Biochemist: The target is a bacterial PaaI family thioesterase: MLAKMLRGEAPPPPIAQTLGFVWTVVEPGRAVCEMEAAPRLGNLVGALHGGVLCTLADAAMGAAHAAMLADGESNTTVELKINFLRPVQKGRLRAVATVLKQGRSLAYAECEVQDQDQELVAKVSGTFIVLRGPAPGPDLGADRS

The starting antibody Fv, numbered sequentially along each chain, is: VH: QVQLVQSGAEVKKPGASVKVSCKASGYTFTSYSIHWVRQAPGQGLEYMGWISPYDGDTNYAQKFQGRVTMTRDTSISTVYMEVRRLRSDDTAVYYCATITYSRSVWGQGTLVTVSS VL: DIVMTQSPSSLSASVGDRVTITCRASQNIYNNLHWYQHEPGKAPKLLIYAANRLEGGVTSRFSGSGSGTDFTLTISTLQPEDFATYYCLQLLGFPLTFGGGTKVDIK

Here is the predicted structure of the unmutated complex.
Amino acid sequence: MLAKMLRGEAPPPPIAQTLGFVWTVVEPGRAVCEMEAAPRLGNLVGALHGGVLCTLADAAMGAAHAAMLADGESNTTVELKINFLRPVQKGRLRAVATVLKQGRSLAYAECEVQDQDQELVAKVSGTFIVLRGPAPGPDLGADRS
Amino acid sequence: QVQLVQSGAEVKKPGASVKVSCKASGYTFTSYSIHWVRQAPGQGLEYMGWISPYDGDTNYAQKFQGRVTMTRDTSISTVYMEVRRLRSDDTAVYYCATITYSRSVWGQGTLVTVSS
Amino acid sequence: DIVMTQSPSSLSASVGDRVTITCRASQNIYNNLHWYQHEPGKAPKLLIYAANRLEGGVTSRFSGSGSGTDFTLTISTLQPEDFATYYCLQLLGFPLTFGGGTKVDIK
């Protein structure tokens, strides 16, 4: 799905359309997402909501990890932690993600979110898990016990 | 530099076929699907469909289904678009382009004239 | 198919004028919209992507606004090189569809 979007064969996922972000770089272990801060995404004091920054960073890290995976594999976020370092009210944001370690099933990634002046807005880390093939159907035999 | 270079102008009679080439350079050929768009004289831009150089998959707009075939040759970074059973209203400039949500690069266009 | 209704179909304007062109989509396309400039004899040129993001190398006289179904391209101060035909393109659904175009002529 991500590969089809990047080739121009499919639209971005709904969350990217809702928040207005795009993937500008996706390669194995590295990705960049960009967005424009908008007033409709503000918190109670008019700064960009922290949850939006989380979403942008998660999208970048998730893509960086997904690009390392084989056909038939997918991924999902297990956890992430974000430190909010500067408020943002307007301007372009750039989330730069790197996968630092890929184990058998778990990957560790980091992401820096920068504003248009290249100032660090947030620092993010996360753990991602590889999902392989369809799981077996529900175990109806377990119900027999 | 990302570039799409198309084959030269063609003059055809009704009922014939035309095959337009589009050669990509300056990027990894399999990274972007090639879209085809045409413009008849005095008309707007009309979308025709796309081909993936990655796997050869195609998608054609309904108006062109059955008359248009897109193919690729990855060894020379080239896609082809063929229109069969040409009619006079197929006279147009045909463009190839990479089109994504955030990117668009276009070829120079190929004039195809269909006249008796 | 998603229908893009573009207006006006043509307009005449003078250098220095502010020009506004609109597109309406037949369904919500979020921000999946390009604006193109097309001069005769040249390839279409991308001006705006994601409804309001200016393409690199494009003069800031161009701006885009809107989301959902109603979109606007604005040329703040028309210059001689801006006389061309302008098209919107929706990229939410296949087939991709263009608006009918707006020809901007010299008054």

Structural biologist: The structures and outcomes here are computed, not measured, so every verdict on binding is a prediction from a modelled interface.

Biochemist: What happens with heavy W50R+S52A+Y101L and light Y30L?

Structural biologist: Heavy W50 lies against target E9, heavy S52 hydrogen-bonds to it, heavy Y101 touches target P12 and V22, and light Y30 meets target Q17. The design ranks far below the start. It has no reliable pose, though replacing two partners of E9 may be costly.

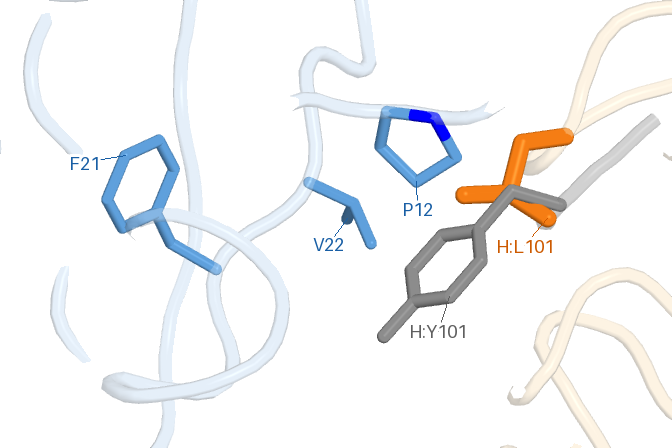
Heavy Y101L beside target P12, F21 and V22, with the old side chain gray, the new one orange and target residues blue. These views use one predicted model apiece and draw its polar contacts as dashes; only those that persist from model to model count as bonds in the text.

Biochemist: And heavy S52R alone, replacing that hydrogen bond partner of target E9?

Structural biologist: By the model, it is much less likely to bind than the start. No dependable pose emerges; arginine could complement glutamate's charge, but is probably too long here.

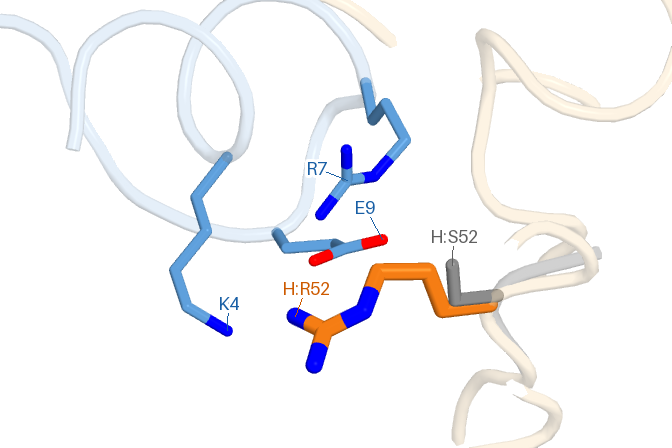
Heavy S52R, overlaid on the earlier pose near target K4, R7 and E9.

Biochemist: What about heavy S52T+Y54F with light Y30L+Y49D?

Structural biologist: Heavy S52, heavy Y54 and light Y30 contact target E9, R7 and Q17 respectively, while light Y49, in the framework, has no consistent partner. This ranks far worse than the start. Without a trustworthy pose, the cause stays open.

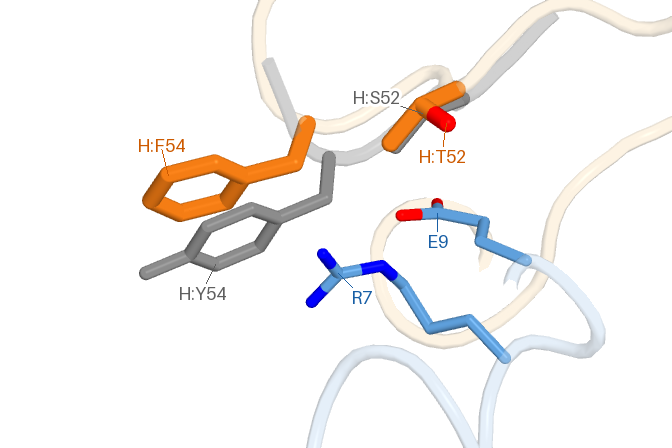
Heavy S52T+Y54F, overlaid on the earlier pose near target R7 and E9.

Biochemist: How does heavy S31E fare?

Structural biologist: The serine, in CDR-H1, only grazes target L6 and R7. The design ranks higher and becomes the best design so far. Glutamate also just brushes them, so its contacts don't explain the gain, though attraction to R7's positive charge is plausible.

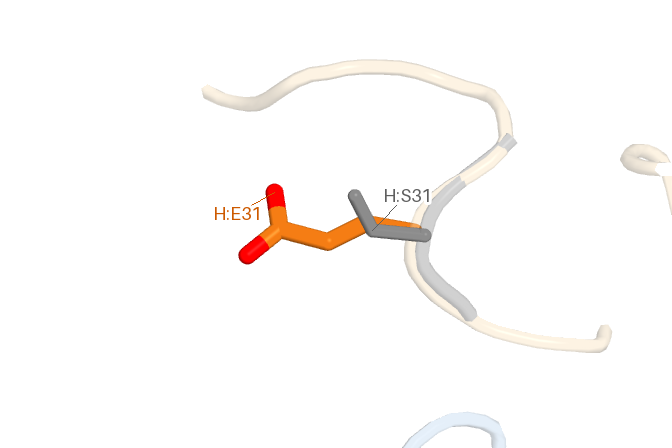
Heavy S31E, with the old binder overlaid on the new pose and no target residue close enough to draw.

Biochemist: On that background, what of heavy S33Y+I99R with light R53E+L92V?

Structural biologist: Heavy S33 hydrogen-bonds to target E9 and the R7 backbone, and light R53 forms a salt bridge with target E34. Heavy I99 skims target R7 and G8, as light L92 does target P11 and Q17. The result ranks much lower. Its pose is uncertain, but the larger heavy-chain residues may crowd the target around G8.

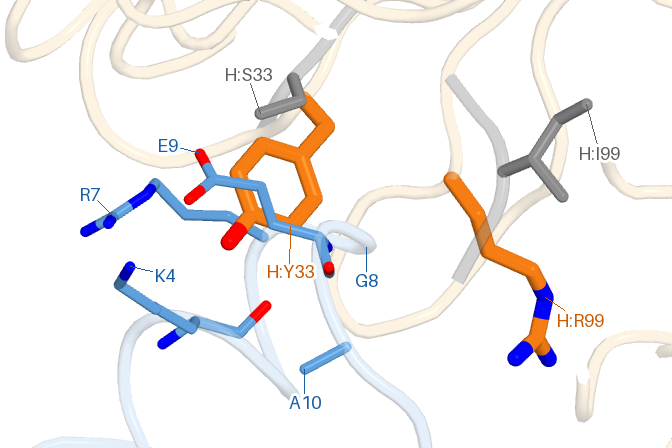
Heavy S33Y+I99R, overlaid on the earlier pose near target R7, G8 and E9.

Biochemist: And heavy Y54L+T100D+Y101F with light R53K?

Structural biologist: Heavy Y54 now touches target R7 and D71, heavy T100 rests on target G8, and light R53 pairs with target E34. Heavy Y101 contacts target M5, P12, V22 and W23, hydrogen-bonding to W23's backbone. This ranks far worse, with no reliable pose. Losing the tyrosine hydroxyls or placing a charge beside G8 could contribute.

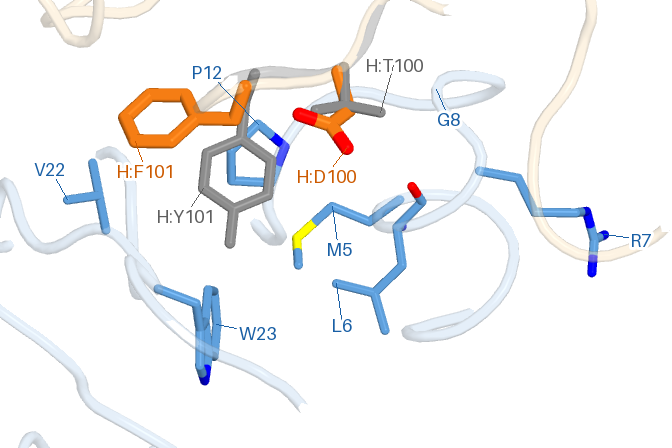
Heavy T100D+Y101F, overlaid on the earlier pose near target M5, G8, P12, V22 and W23.

Biochemist: What does heavy Y32Q+H35R+S52H+T100E do?

Structural biologist: Heavy Y32 grazes target L6 and R7, heavy H35 and S52 hydrogen-bond to the target's G8 backbone and E9 respectively, and heavy T100 touches G8. The model makes binding much less likely. It settles on no pose; perhaps this loop cannot accommodate the longer side chains.

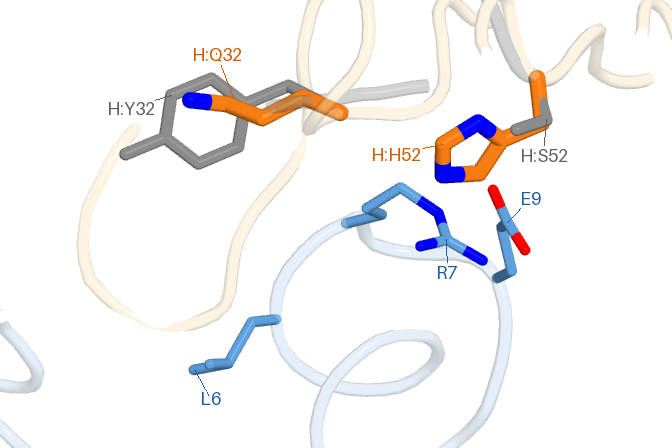
Heavy Y32Q+S52H, overlaid on the earlier pose near target L6, R7 and E9.

Biochemist: What about light R53F?

Structural biologist: This CDR-L2 arginine pairs with target E34 but sits near the likewise positive target R92. The design ranks better, and the change is kept. Phenylalanine lies against target V22, E34, M35 and R92, probably trading charge repulsion for nonpolar contact. Light N52 also gains a backbone hydrogen bond with R92, and light Y30 reaches target T18.

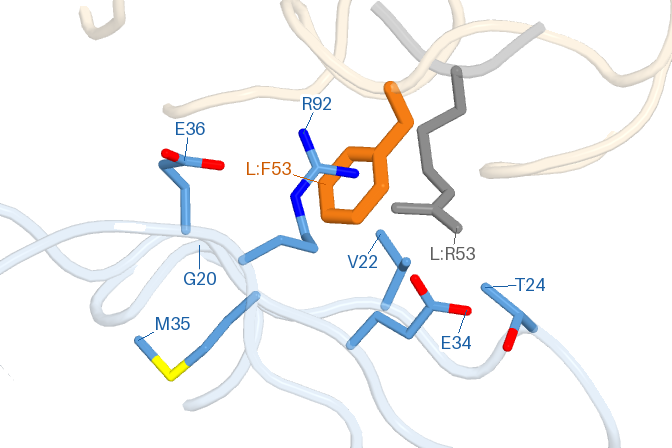
Light R53F among target V22, E34, M35 and R92.

Biochemist: And heavy T100F, where the CDR-H3 threonine rests on target G8?

Structural biologist: It ranks far below the best design so far. The ring touches target L6 instead, heavy S33 loses its hydrogen bond to target E9, and heavy Y101 loses target M5 and L6. The bulk seems to displace its neighbours.

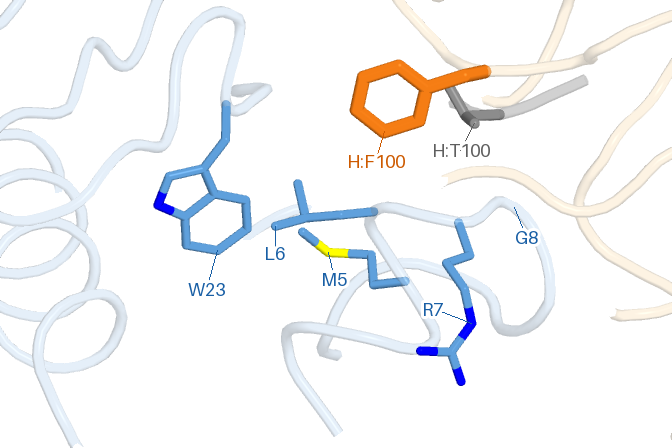
Heavy T100F near target M5, L6 and G8.

Biochemist: How about heavy S33G?

Structural biologist: Serine both touches and hydrogen-bonds to target E9, and bonds backbone to backbone with target R7. Glycine ranks much worse. Only the backbone bond survives, so lost E9 contact or a floppier loop may be responsible.

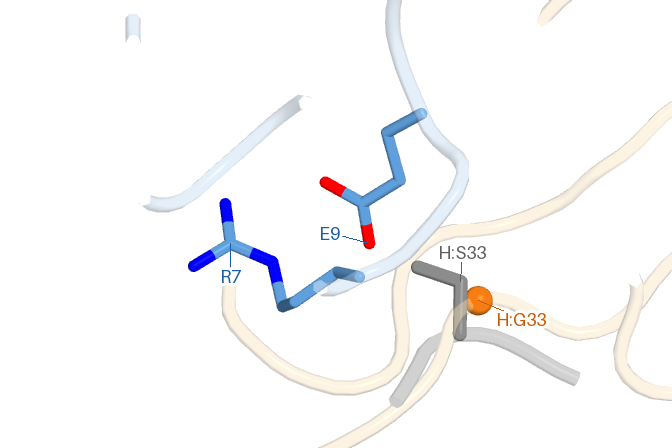
Heavy S33G beside target R7 and E9.

Biochemist: What comes of heavy Y32R+Y54D+T100D with light N31T?

Structural biologist: Heavy Y54 contacts target R7 and D71, and heavy T100 target G8. Heavy Y32 skims target L6 and R7, and light N31 target G20 through V22. The design ranks far lower. All the new residues make only glancing contact, and heavy Y101 loses target M5, L6 and its W23 hydrogen bond, suggesting a loosened CDR-H3.

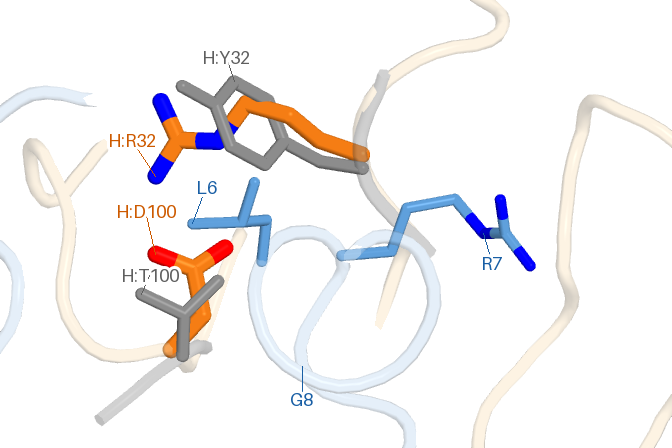
Heavy Y32R+T100D near target L6, R7 and G8.

Biochemist: And heavy Y54D with light N31L+N32T+F53Y?

Structural biologist: Heavy Y54 meets target R7 and D71, light N31 brushes target G20 through V22, light N32 grazes target P12 and Q17, and light F53 covers the patch around target M35. By the model, binding is far less likely. Light L31 and T32 settle against G20 and P12, but light Y53 loses M35, heavy D54 scarcely reaches R7, and heavy Y101 loses target L6 and W23. Those losses presumably outweigh the gains.

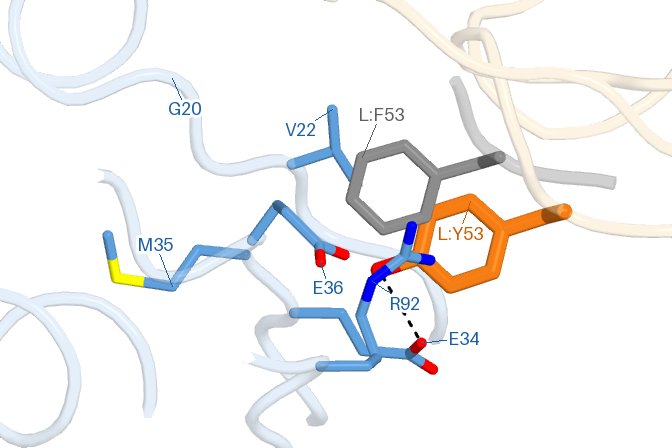
Light F53Y among target V22, E34, M35 and R92.

Biochemist: What about heavy S33A+T100N+Y101H with light N52S?

Structural biologist: Heavy S33 holds target R7 and E9, heavy T100 touches target G8, heavy Y101 spans target M5, L6, P12, V22 and W23, and light N52 bonds with target R92. This ranks higher, and all the changes carry forward. Heavy N100 hydrogen-bonds to the L6 backbone, while heavy H101 keeps the W23 backbone bond and light S52 the R92 bond. Heavy A33 retains the R7 bond and touches E9 without hydrogen-bonding to it. The new bond may help, but no change is isolated.

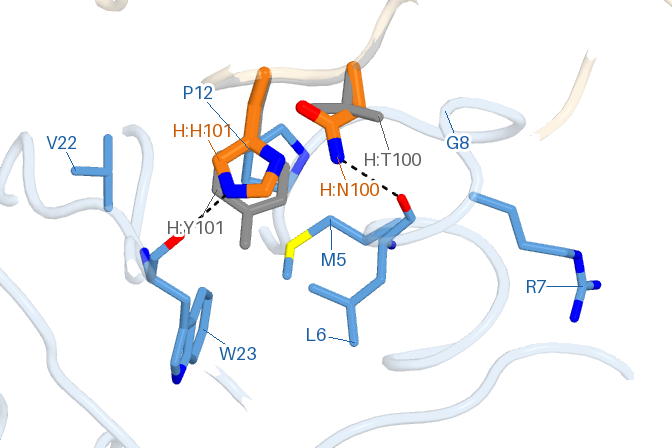
Heavy T100N+Y101H near target M5, L6, V22 and W23.

Biochemist: How does heavy S102I with light I29V+N32V+L91V fare?

Structural biologist: Heavy S102 only brushes target W23, light N32 target P12 and Q17, and light L91 target P11; light I29 has no stable contact. The design ranks better and becomes the best design so far. Heavy I102 now rests on target T24 and light V32 on P12, while light V29 and V91 add no contact. Nearby, light Y30 gains target T18 and light L92 gains Q17. Added nonpolar packing probably helps, though the credit can't be divided.

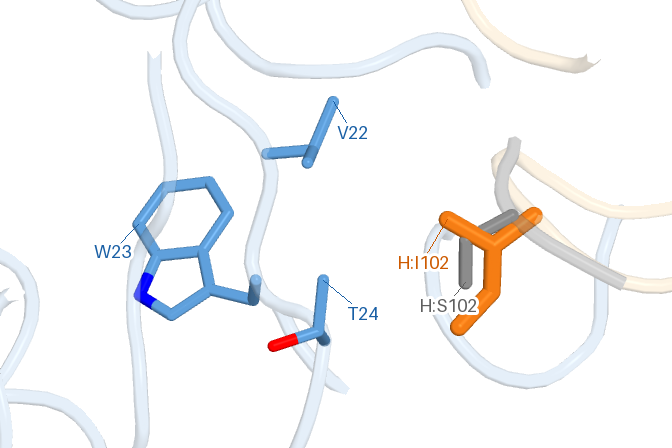
Heavy S102I beside target V22, W23 and T24.

Biochemist: And heavy S52Q, at the serine that hydrogen-bonds to target E9?

Structural biologist: That ranks much lower. Glutamine keeps the bond and presses against E9, but heavy Y54 loses target R7. A longer side chain may disturb its neighbours even when its chemistry fits.

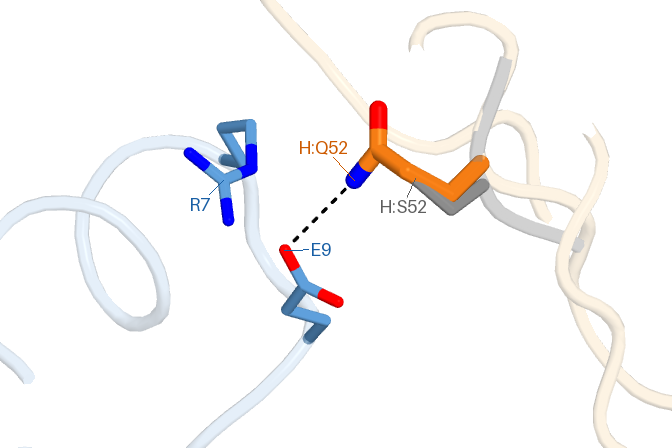
Heavy S52Q beside target R7 and E9.

Biochemist: What happens with heavy Y54Q+N100Y and light Y30S+F53E?

Structural biologist: Heavy Y54 touches target R7, heavy N100 bonds to target L6's backbone, light Y30 covers target Q17 and T18, and light F53 the patch around target M35. The design ranks far worse. Yet heavy Q54 hydrogen-bonds to target R7 and D71, heavy Y100 touches target M5, L6 and G8, light S30 bonds to Q17, and light E53 forms a salt bridge with target R92. These may not repay the lost L6 bond and light-chain aromatic packing, since polar groups must shed water to pair.

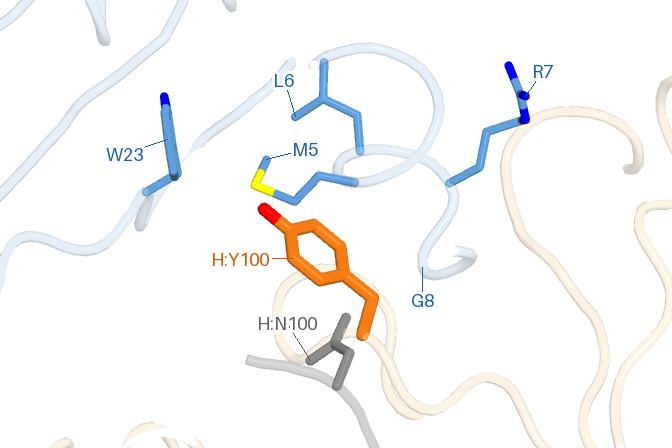
Heavy N100Y near target M5, L6 and G8.

Biochemist: Which design is best overall?

Structural biologist: The one with heavy S31E+S33A+T100N+Y101H+S102I and light I29V+N32V+N52S+R53F+L91V. It ranks far above the start, with a confidently predicted interface.

Its sequence is: VH: QVQLVQSGAEVKKPGASVKVSCKASGYTFTEYAIHWVRQAPGQGLEYMGWISPYDGDTNYAQKFQGRVTMTRDTSISTVYMEVRRLRSDDTAVYYCATINHIRSVWGQGTLVTVSS VL: DIVMTQSPSSLSASVGDRVTITCRASQNVYNVLHWYQHEPGKAPKLLIYAASFLEGGVTSRFSGSGSGTDFTLTISTLQPEDFATYYCLQVLGFPLTFGGGTKVDIK

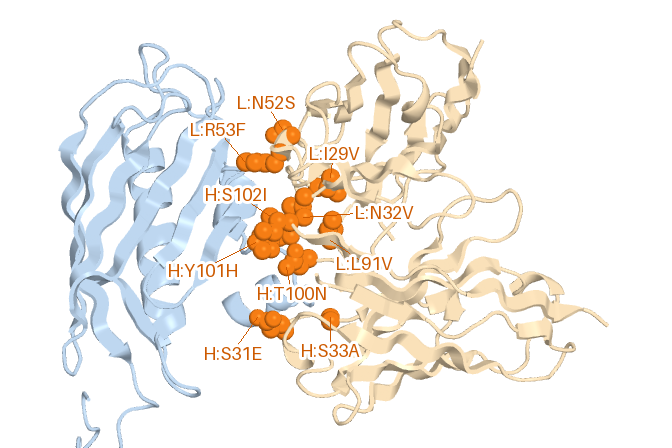
The whole final complex, with the target pale blue, the binder pale orange and side chains that differ from the start as orange spheres.

Biochemist: So what does this target want from a binder?

Structural biologist: The predictions favor hydrogen bonds to the target's backbone: heavy N100 to L6, the heavy A33 backbone to R7, heavy H35 to G8, heavy H101 to W23 and light N31 to G20. At target E9, they favor a small hydrogen-bonding serine at heavy 52, beside heavy W50.

Around those bonds, they favor aromatic and nonpolar packing. The clearest case is light F53 on target V22, E34, M35 and R92. Heavy Y54 on target R7, light Y30 on target Q17 and T18, heavy I102 on target T24 and light V32 on target P12 fit the pattern, though those positions change only in groups. Glutamate is also preferred to serine at heavy 31, on the rim.

The predictions argue against long side chains at heavy 52, glycine at heavy 33 and phenylalanine at heavy 100. Tyrosine or an acidic residue at heavy 100 looks unfavorable too, but that evidence comes only from combined changes.